Substitutions in a nanobody against a lipocalin-like domain protein

The target is a lipocalin-like domain-containing protein from an unclassified Gemmatimonadota bacterium, and its sequence is: MKRIQRLLAVSAVAAVACSDSFQPSVSNVSGIYQAQSFTTTDNAGTHDWIVAGASLELLLTPQGTSSGQLVVPDTTASGGFLIALLIGSWTLTGDIIKFDQAVDTFVRDLAWIATKDRLTADQTLGTGTRIKVVLTRQPL
The binder is a nanobody, numbered sequentially from its first residue, and the starting sequence is: EVQLVESGGGLVQTGDSLRLSCAASGSISSIDSMAWFRQAPGKQRELVARVSDIFPTQYADFAKVRFTISRDTAKQTVYLQMSSLRPEDTAVYYCAVITTSGTYWGQGTQVTVSS

Folding the sequences together gives this model.
Amino acid sequence: MKRIQRLLAVSAVAAVACSDSFQPSVSNVSGIYQAQSFTTTDNAGTHDWIVAGASLELLLTPQGTSSGQLVVPDTTASGGFLIALLIGSWTLTGDIIKFDQAVDTFVRDLAWIATKDRLTADQTLGTGTRIKVVLTRQPL
Amino acid sequence: EVQLVESGGGLVQTGDSLRLSCAASGSISSIDSMAWFRQAPGKQRELVARVSDIFPTQYADFAKVRFTISRDTAKQTVYLQMSSLRPEDTAVYYCAVITTSGTYWGQGTQVTVSS
């Protein structure tokens, strides 16, 4: 509601209630984020990676660097875990965050939408897989 | 059911580059991966590189610097760009789709690197 009406400043006189006026900036987006949800959906259905044992943590510094870790259980016959260190940089353009990281993972390929204490990606990949990830900013 | 069609193998000289291609038909899910393996005479088949939607891209140690796996995701096609080829890279290279129930294999393509 408040988010979709940010461009309608000319119309909103009556609603004085708490306005979510979050405007992403380097300072208010910086912090430690952890995945609250992480799913993929294809023709076979939806796979919940958090339930499967995956984790994703990202540190975004005010200086524009990123670090953190992606851990994904290998669901193939070999088993185990695959781990990537998410070292690189991040940029903010409007409300969109992009990562530039050495290791090839979906984290650097997606566009991330910054809202108050959240980074969200919801994108259909070229393979047809829909990937949805919600990261929440951790308390200091 | 997944069917794999490989191309691009051949005879090259030390220092040359070569690009392998593999097109998959059939359904590949978000928990599956595509990969290149190789098998030299008298050796066990070994992973070269692996790529998927979710897993971090993996390379064998011998491949990390000289080989690159990539995808054309719209066509379910995987590529292996091999550079600075050496005689020890001589092998049959296999395309694979790795699933939870097992692995589908291509027929293999011979790569021969002469000194």
Structures and shifts in binding alike are computed here, and no experiment has checked them.

The first variant carries S29Y in CDR1, D53Y and P56R in CDR2, and T99E in CDR3. Given these four substitutions, the model would expect binding that is much diminished, so the starting design remains the parent sequence. In that parent, D53 hydrogen-bonds to the target's T127 and T129 and packs against L125 and T127, while P56 sits against L82, A84 and T105. S29 and T99 make only marginal contact. The model finds no reliable placement for the new side chains. Tyrosine and arginine are much larger than the D53 and P56 they replace, so crowding is a plausible cause, but the four changes can't be separated.

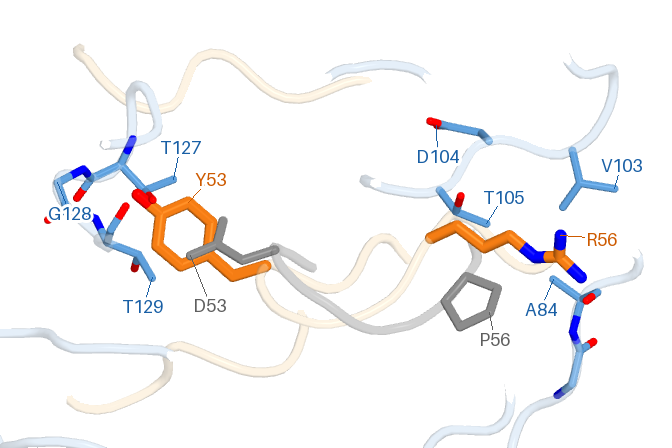
D53Y and P56R near target residues L82's neighbours I83 and A84, and V103, D104, T105, T127, G128 and T129, with the old side chains gray, the new ones orange and the target's residues blue. Only one of the repeated predictions is pictured each time, with dashes for its possible hydrogen bonds; some don't hold up in repeat predictions, and the text doesn't count them.

The next variant changes one CDR3 residue, T100P. It is worth a look, because it is predicted to improve binding to the target, and it becomes the parent sequence. T100 packs against the target's T75, and P100 does the same, so the contacts don't account for the gain. Proline is stiffer than threonine and may steady the loop, though nothing in the model shows this directly.

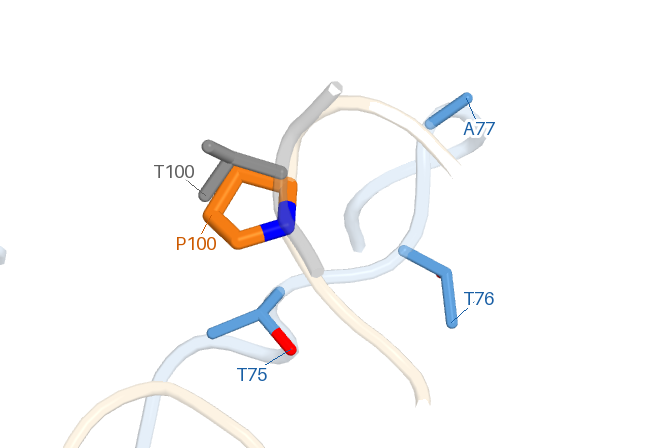
T100P beside target residues T75, T76 and A77.

Four substitutions follow together: S29L and D32L in CDR1, I54L in CDR2 and I98V in CDR3. In terms of binding, the set is predicted to be an improvement over the running best, and all four are carried forward. D32 has no steady partner on the target, whereas L32 packs on H47 and W49. L54 keeps most of the hydrophobic contacts of I54, with F38, W49, V72 and F106, and adds a backbone-to-backbone hydrogen bond with F106. L29 and V98 touch the target only lightly. The whole pose also shifts: S33 gains a hydrogen bond to D74, R50 gains one to the backbone of T76, and S30 gives up its contacts with T40 but keeps a hydrogen bond to D42. Swapping a charged residue for a greasy one beside W49 probably helps, but this variant alone can't divide the credit.

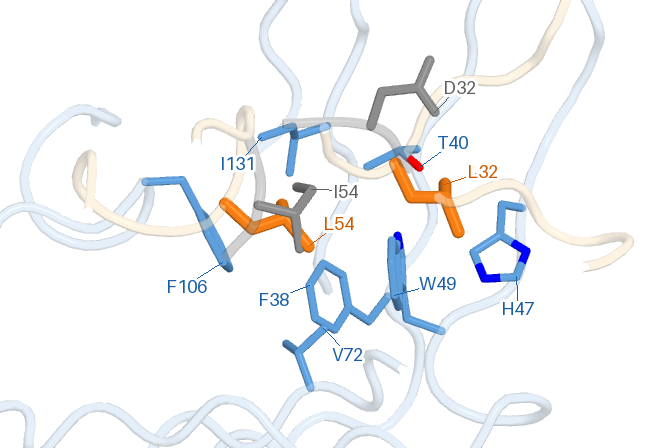
I54L and D32L with target residues F38, T40, H47, W49, V72, F106 and I131.

I28V trims a CDR1 side chain by one carbon. Here the substitution is predicted to keep binding steady, and the parent sequence stays as it is. I28 only grazes the target's N43 and A44, while V28 packs on both. The two side chains are similar in size and equally nonpolar, which probably explains why so little changes.

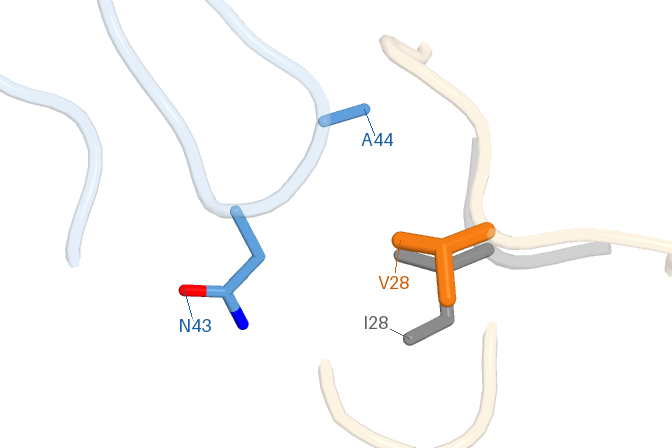
I28V near target residues N43 and A44.

The next variant combines S30V and L32W in CDR1 with R50K and D53E in CDR2. Carrying them, the binder is predicted to attach to the target far less firmly, and none is kept. In the parent sequence S30 hydrogen-bonds to D42, L32 packs on H47 and W49, R50 forms a salt bridge with D74, and D53 hydrogen-bonds to T127 and T129. None of the replacements is placed reliably. Valine cannot make the hydrogen bond that S30 makes to D42, which may contribute, but the blame can't be assigned among four changes.

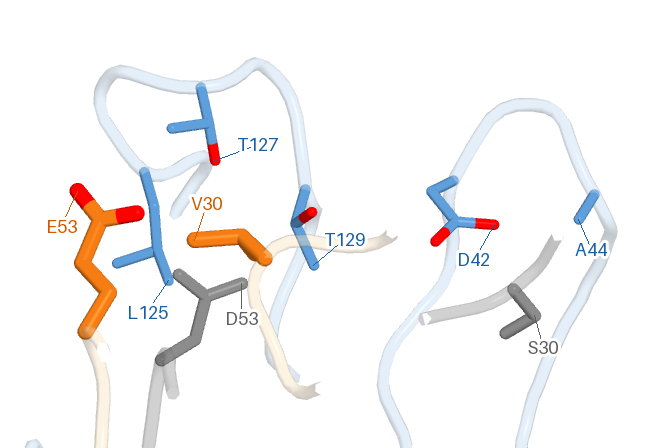
D53E and S30V near target residues D42, A44, L125, T127 and T129.

L32E tests the CDR1 position by itself. With it, the binder is expected to bind less tightly, so L32 stays. The glutamate still packs on H47 and W49 and even gains a hydrogen bond to H47, while D53 elsewhere loses its packing on T129. The likely reason for the loss is that a charged side chain is poorly suited to a spot against tryptophan, and the extra hydrogen bond doesn't make up for it.

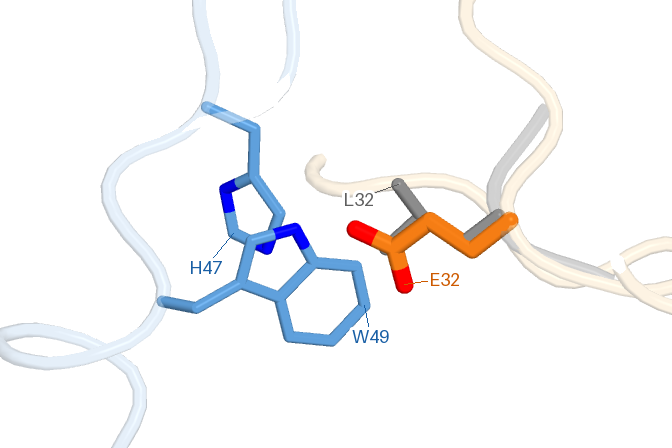
L32E beside target residues H47 and W49.

R50K is the most conservative swap available at this CDR2 position, since both side chains are positively charged. Given R50K, the model would expect binding that is diminished, and the parent sequence keeps its arginine. K50 holds the salt bridge with D74 and a hydrogen bond to T76, but it loses the hydrogen bond to the T76 backbone and the packing on L82. Arginine's larger, multiply bonding head group probably accounts for the difference: charge alone doesn't replace it.

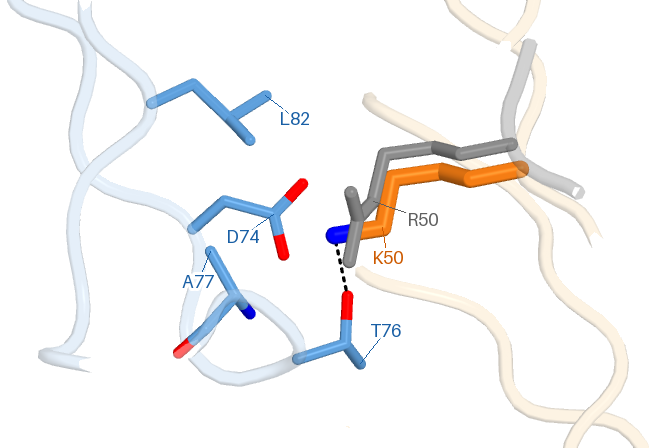
R50K with target residues D74, T76, A77 and L82.

Another set of four brings S30A and L32I in CDR1, R50L in CDR2 and T103S in CDR3. It is worth a look, because it is predicted to impair binding to the target severely, and the parent sequence is unchanged. The parent's contacts at these positions are S30 to D42, L32 against H47 and W49, R50 to D74 and T76, and T103 hydrogen-bonded to T75. The model places none of the new side chains with confidence. Leucine at 50 has no charge to offer D74, a likely part of the problem, though the other three changes may matter too.

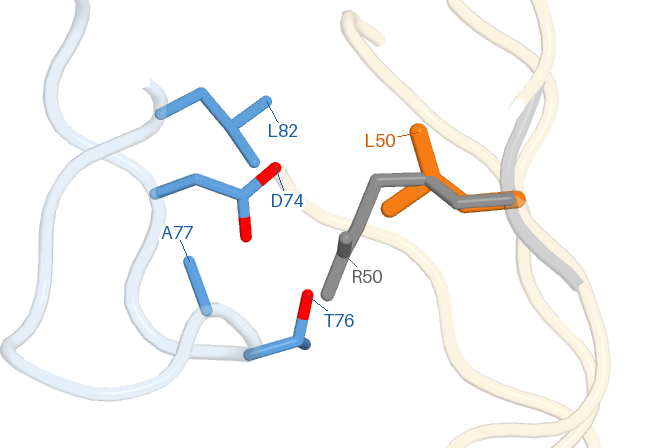
R50L with target residues D74, T76, A77 and L82.

P100Y returns to the CDR3 position. In terms of binding, it is predicted to be a large step backward from the running best, and P100 is retained. Since the pose shifted, P100 packs on H47. Y100 packs on H47 and also on A52, and V98 gains packing on T76, yet L32 loses its contact with H47. The bulky aromatic ring may be crowding L32 off that histidine, so the added contacts come at a cost.

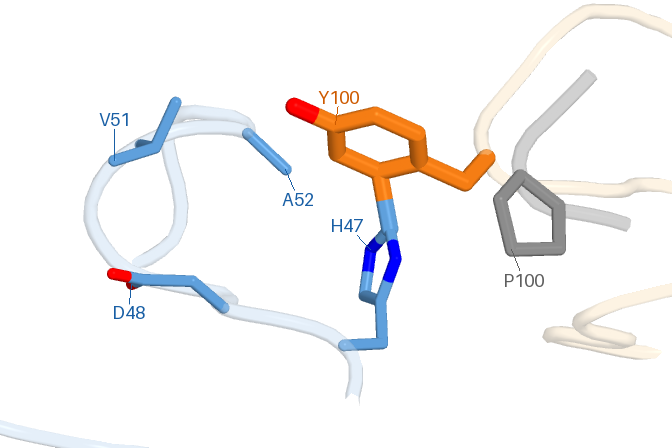
P100Y near target residues H47, D48, V51 and A52.

L54G strips a CDR2 side chain down to nothing. Here the substitution is predicted to lower binding sharply, and it is not kept. L54 packs against F38, W49, V72 and F106, a strongly hydrophobic set of neighbours, and the model can't place the glycine variant reliably. Glycine has no side chain to fill that space, which is the probable reason.

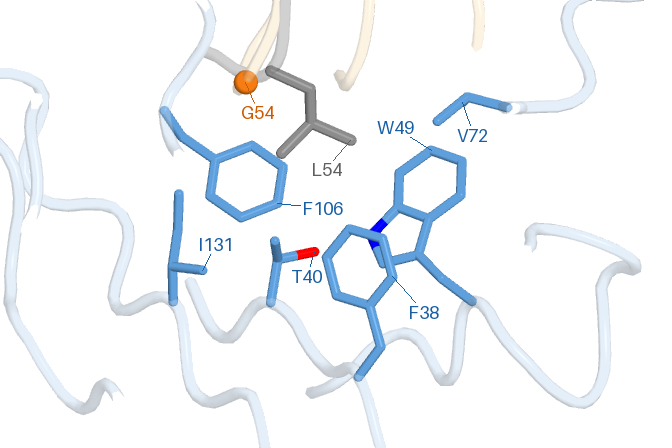
L54G with target residues F38, T40, W49, V72, F106 and I131.

D53L replaces an acid in CDR2 with a nonpolar side chain of similar size. Carrying it, the binder is predicted to attach to the target with equal firmness, and D53 stays in the parent sequence. The hydrogen bonds to T127 and T129 disappear, along with packing on L125 and T127; L53 packs on T40 and T129 instead. L54 also loses V72, and P56 loses T105. New nonpolar contact may offset the lost hydrogen bonds, which suggests that those bonds are not essential.

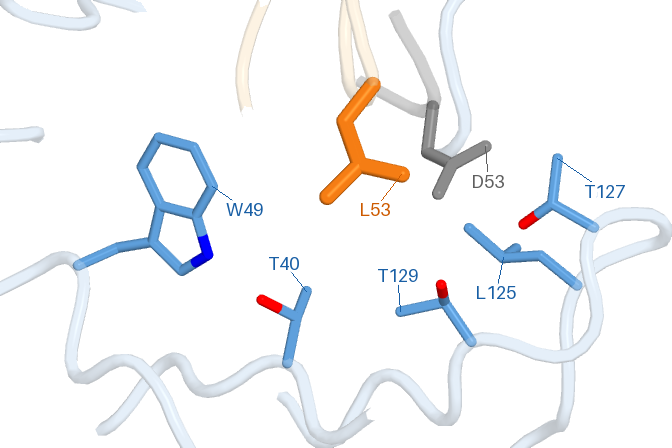
D53L with target residues T40, W49, L125, T127 and T129.

L32D puts the original CDR1 residue back into the current parent sequence. With it, the binder is expected to bind far less tightly, and L32 stays. The leucine's packing on H47 and W49 is no longer reliably modelled. This single change isolates the value of leucine at 32 in the current design, and, as with glutamate, a charge facing tryptophan is the likely fault.

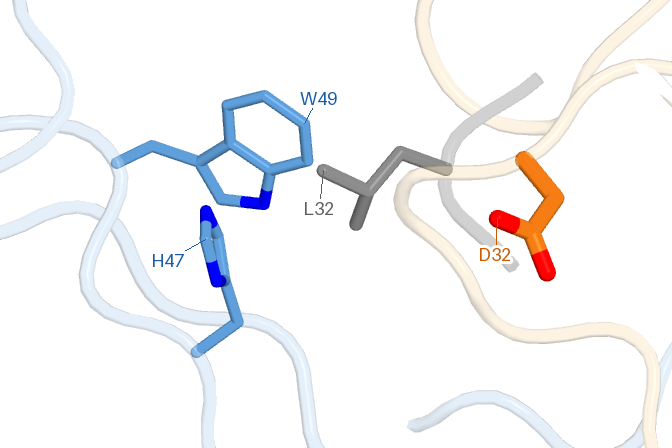
L32D beside target residues H47 and W49.

The next set is L29V in CDR1 with D53E, L54I and F55N in CDR2. Given these substitutions, the model would expect binding that is greatly diminished, and all four are dropped. V29 touches A44 as lightly as L29 did. E53 packs only on T127 and loses the hydrogen bonds of D53, and I54 keeps V72 and F106 but not F38 or W49. F55 packs on L70, V72, L82, I83 and A84, whereas N55 reaches only L82. A small polar side chain is a poor stand-in for phenylalanine among these nonpolar neighbours, so F55N may weigh heavily, but the set doesn't prove it.

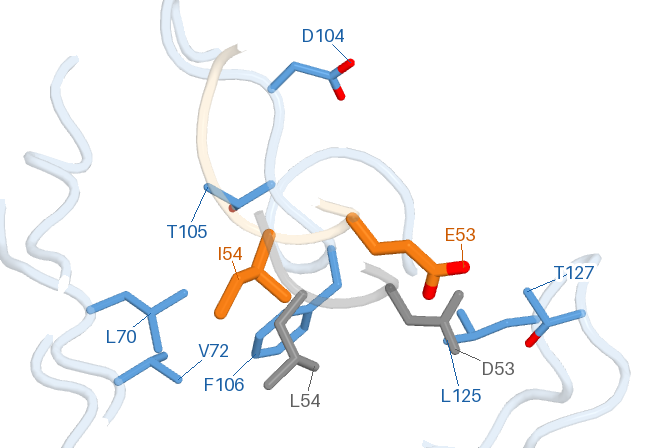
L54I and D53E with target residues L70, V72, D104, T105, F106, L125 and T127.

R50Q removes the charge at position 50 while keeping a polar side chain. It is worth a look, because it is predicted to impair binding to the target severely, and the arginine remains. The model no longer places this residue confidently. Glutamine can hydrogen-bond but can't form a salt bridge with D74, which probably explains why it fares worse than lysine did against the same parent.

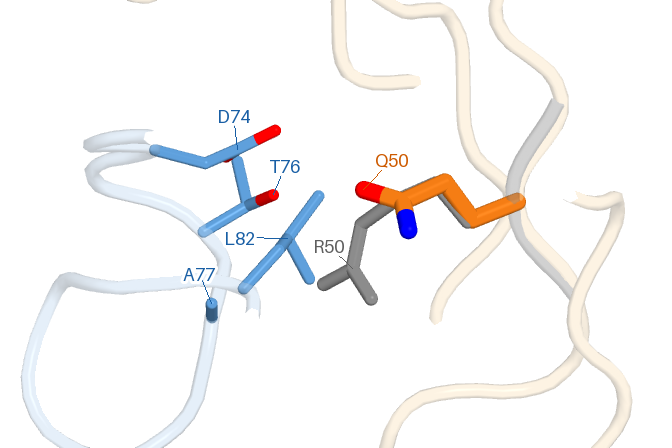
R50Q with target residues D74, T76, A77 and L82.

T57I lies in CDR2, where neither the old nor the new side chain makes steady contact with the target in the current pose. In terms of binding, it is predicted to be an improvement over the running best, and I57 is carried forward. The contacts offer no explanation, and the cause is left open.

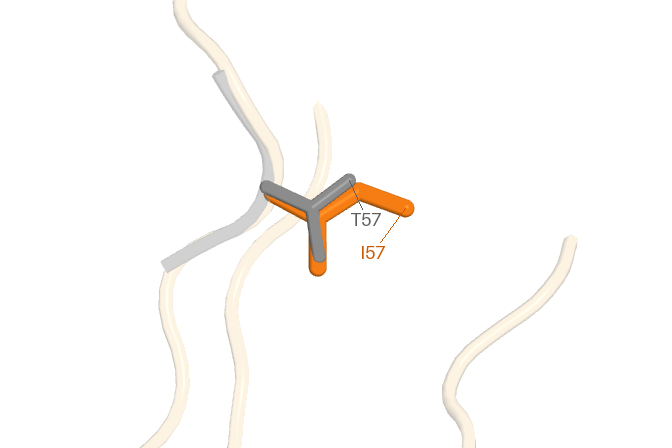
T57I, with no target residue close enough to be drawn.

F55W exchanges one CDR2 aromatic for a larger one. Here the substitution is predicted to lower binding, and F55 is kept. W55 packs on the same five residues as F55: L70, V72, L82, I83 and A84. The contact pattern doesn't explain the loss, though tryptophan's extra bulk may strain a snug fit.

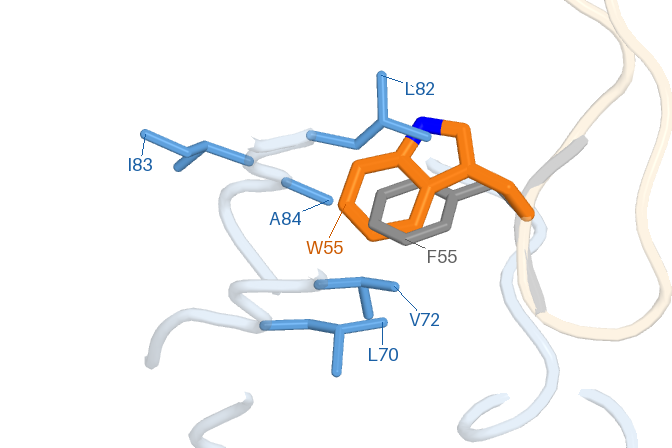
F55W with target residues L70, V72, L82, I83 and A84.

The best design overall is therefore the parent sequence with T57I, which also carries S29L, D32L, I54L, I98V and T100P. It is predicted to bind far better than the starting design, and its sequence is: EVQLVESGGGLVQTGDSLRLSCAASGSILSILSMAWFRQAPGKQRELVARVSDLFPIQYADFAKVRFTISRDTAKQTVYLQMSSLRPEDTAVYYCAVVTPSGTYWGQGTQVTVSS

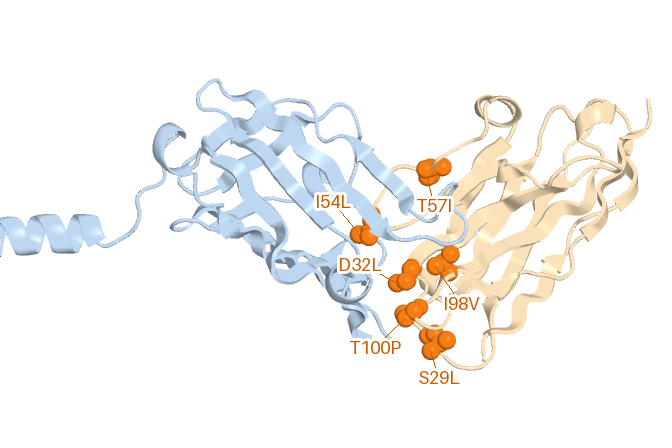
The whole final complex, target pale blue and binder pale orange, with side chains that differ from the start as orange spheres.

What the predictions favor for this target is a greasy CDR2 tip flanked by a well-placed positive charge. Position 54 needs a branched nonpolar side chain to fill the space among F38, W49, V72 and F106; glycine there is very costly, while the choice between leucine and isoleucine was never tested alone. Position 55 favors phenylalanine over tryptophan, and asparagine appears only in a failing set. Position 50 wants arginine, for D74, T76 and L82 together: lysine is a partial substitute and glutamine a poor one. Position 32 wants leucine against H47 and W49, and acids should be avoided there.

Position 100 favors proline over threonine, and tyrosine is best avoided. Position 53 is more forgiving, since aspartate and leucine come out alike, while glutamate and tyrosine were seen only in failing combinations. S30, with its hydrogen bond to D42, is sensibly left alone, although its replacements were never tried singly. Isoleucine at 57 is favored without a visible reason, a reminder that contacts don't explain every predicted gain.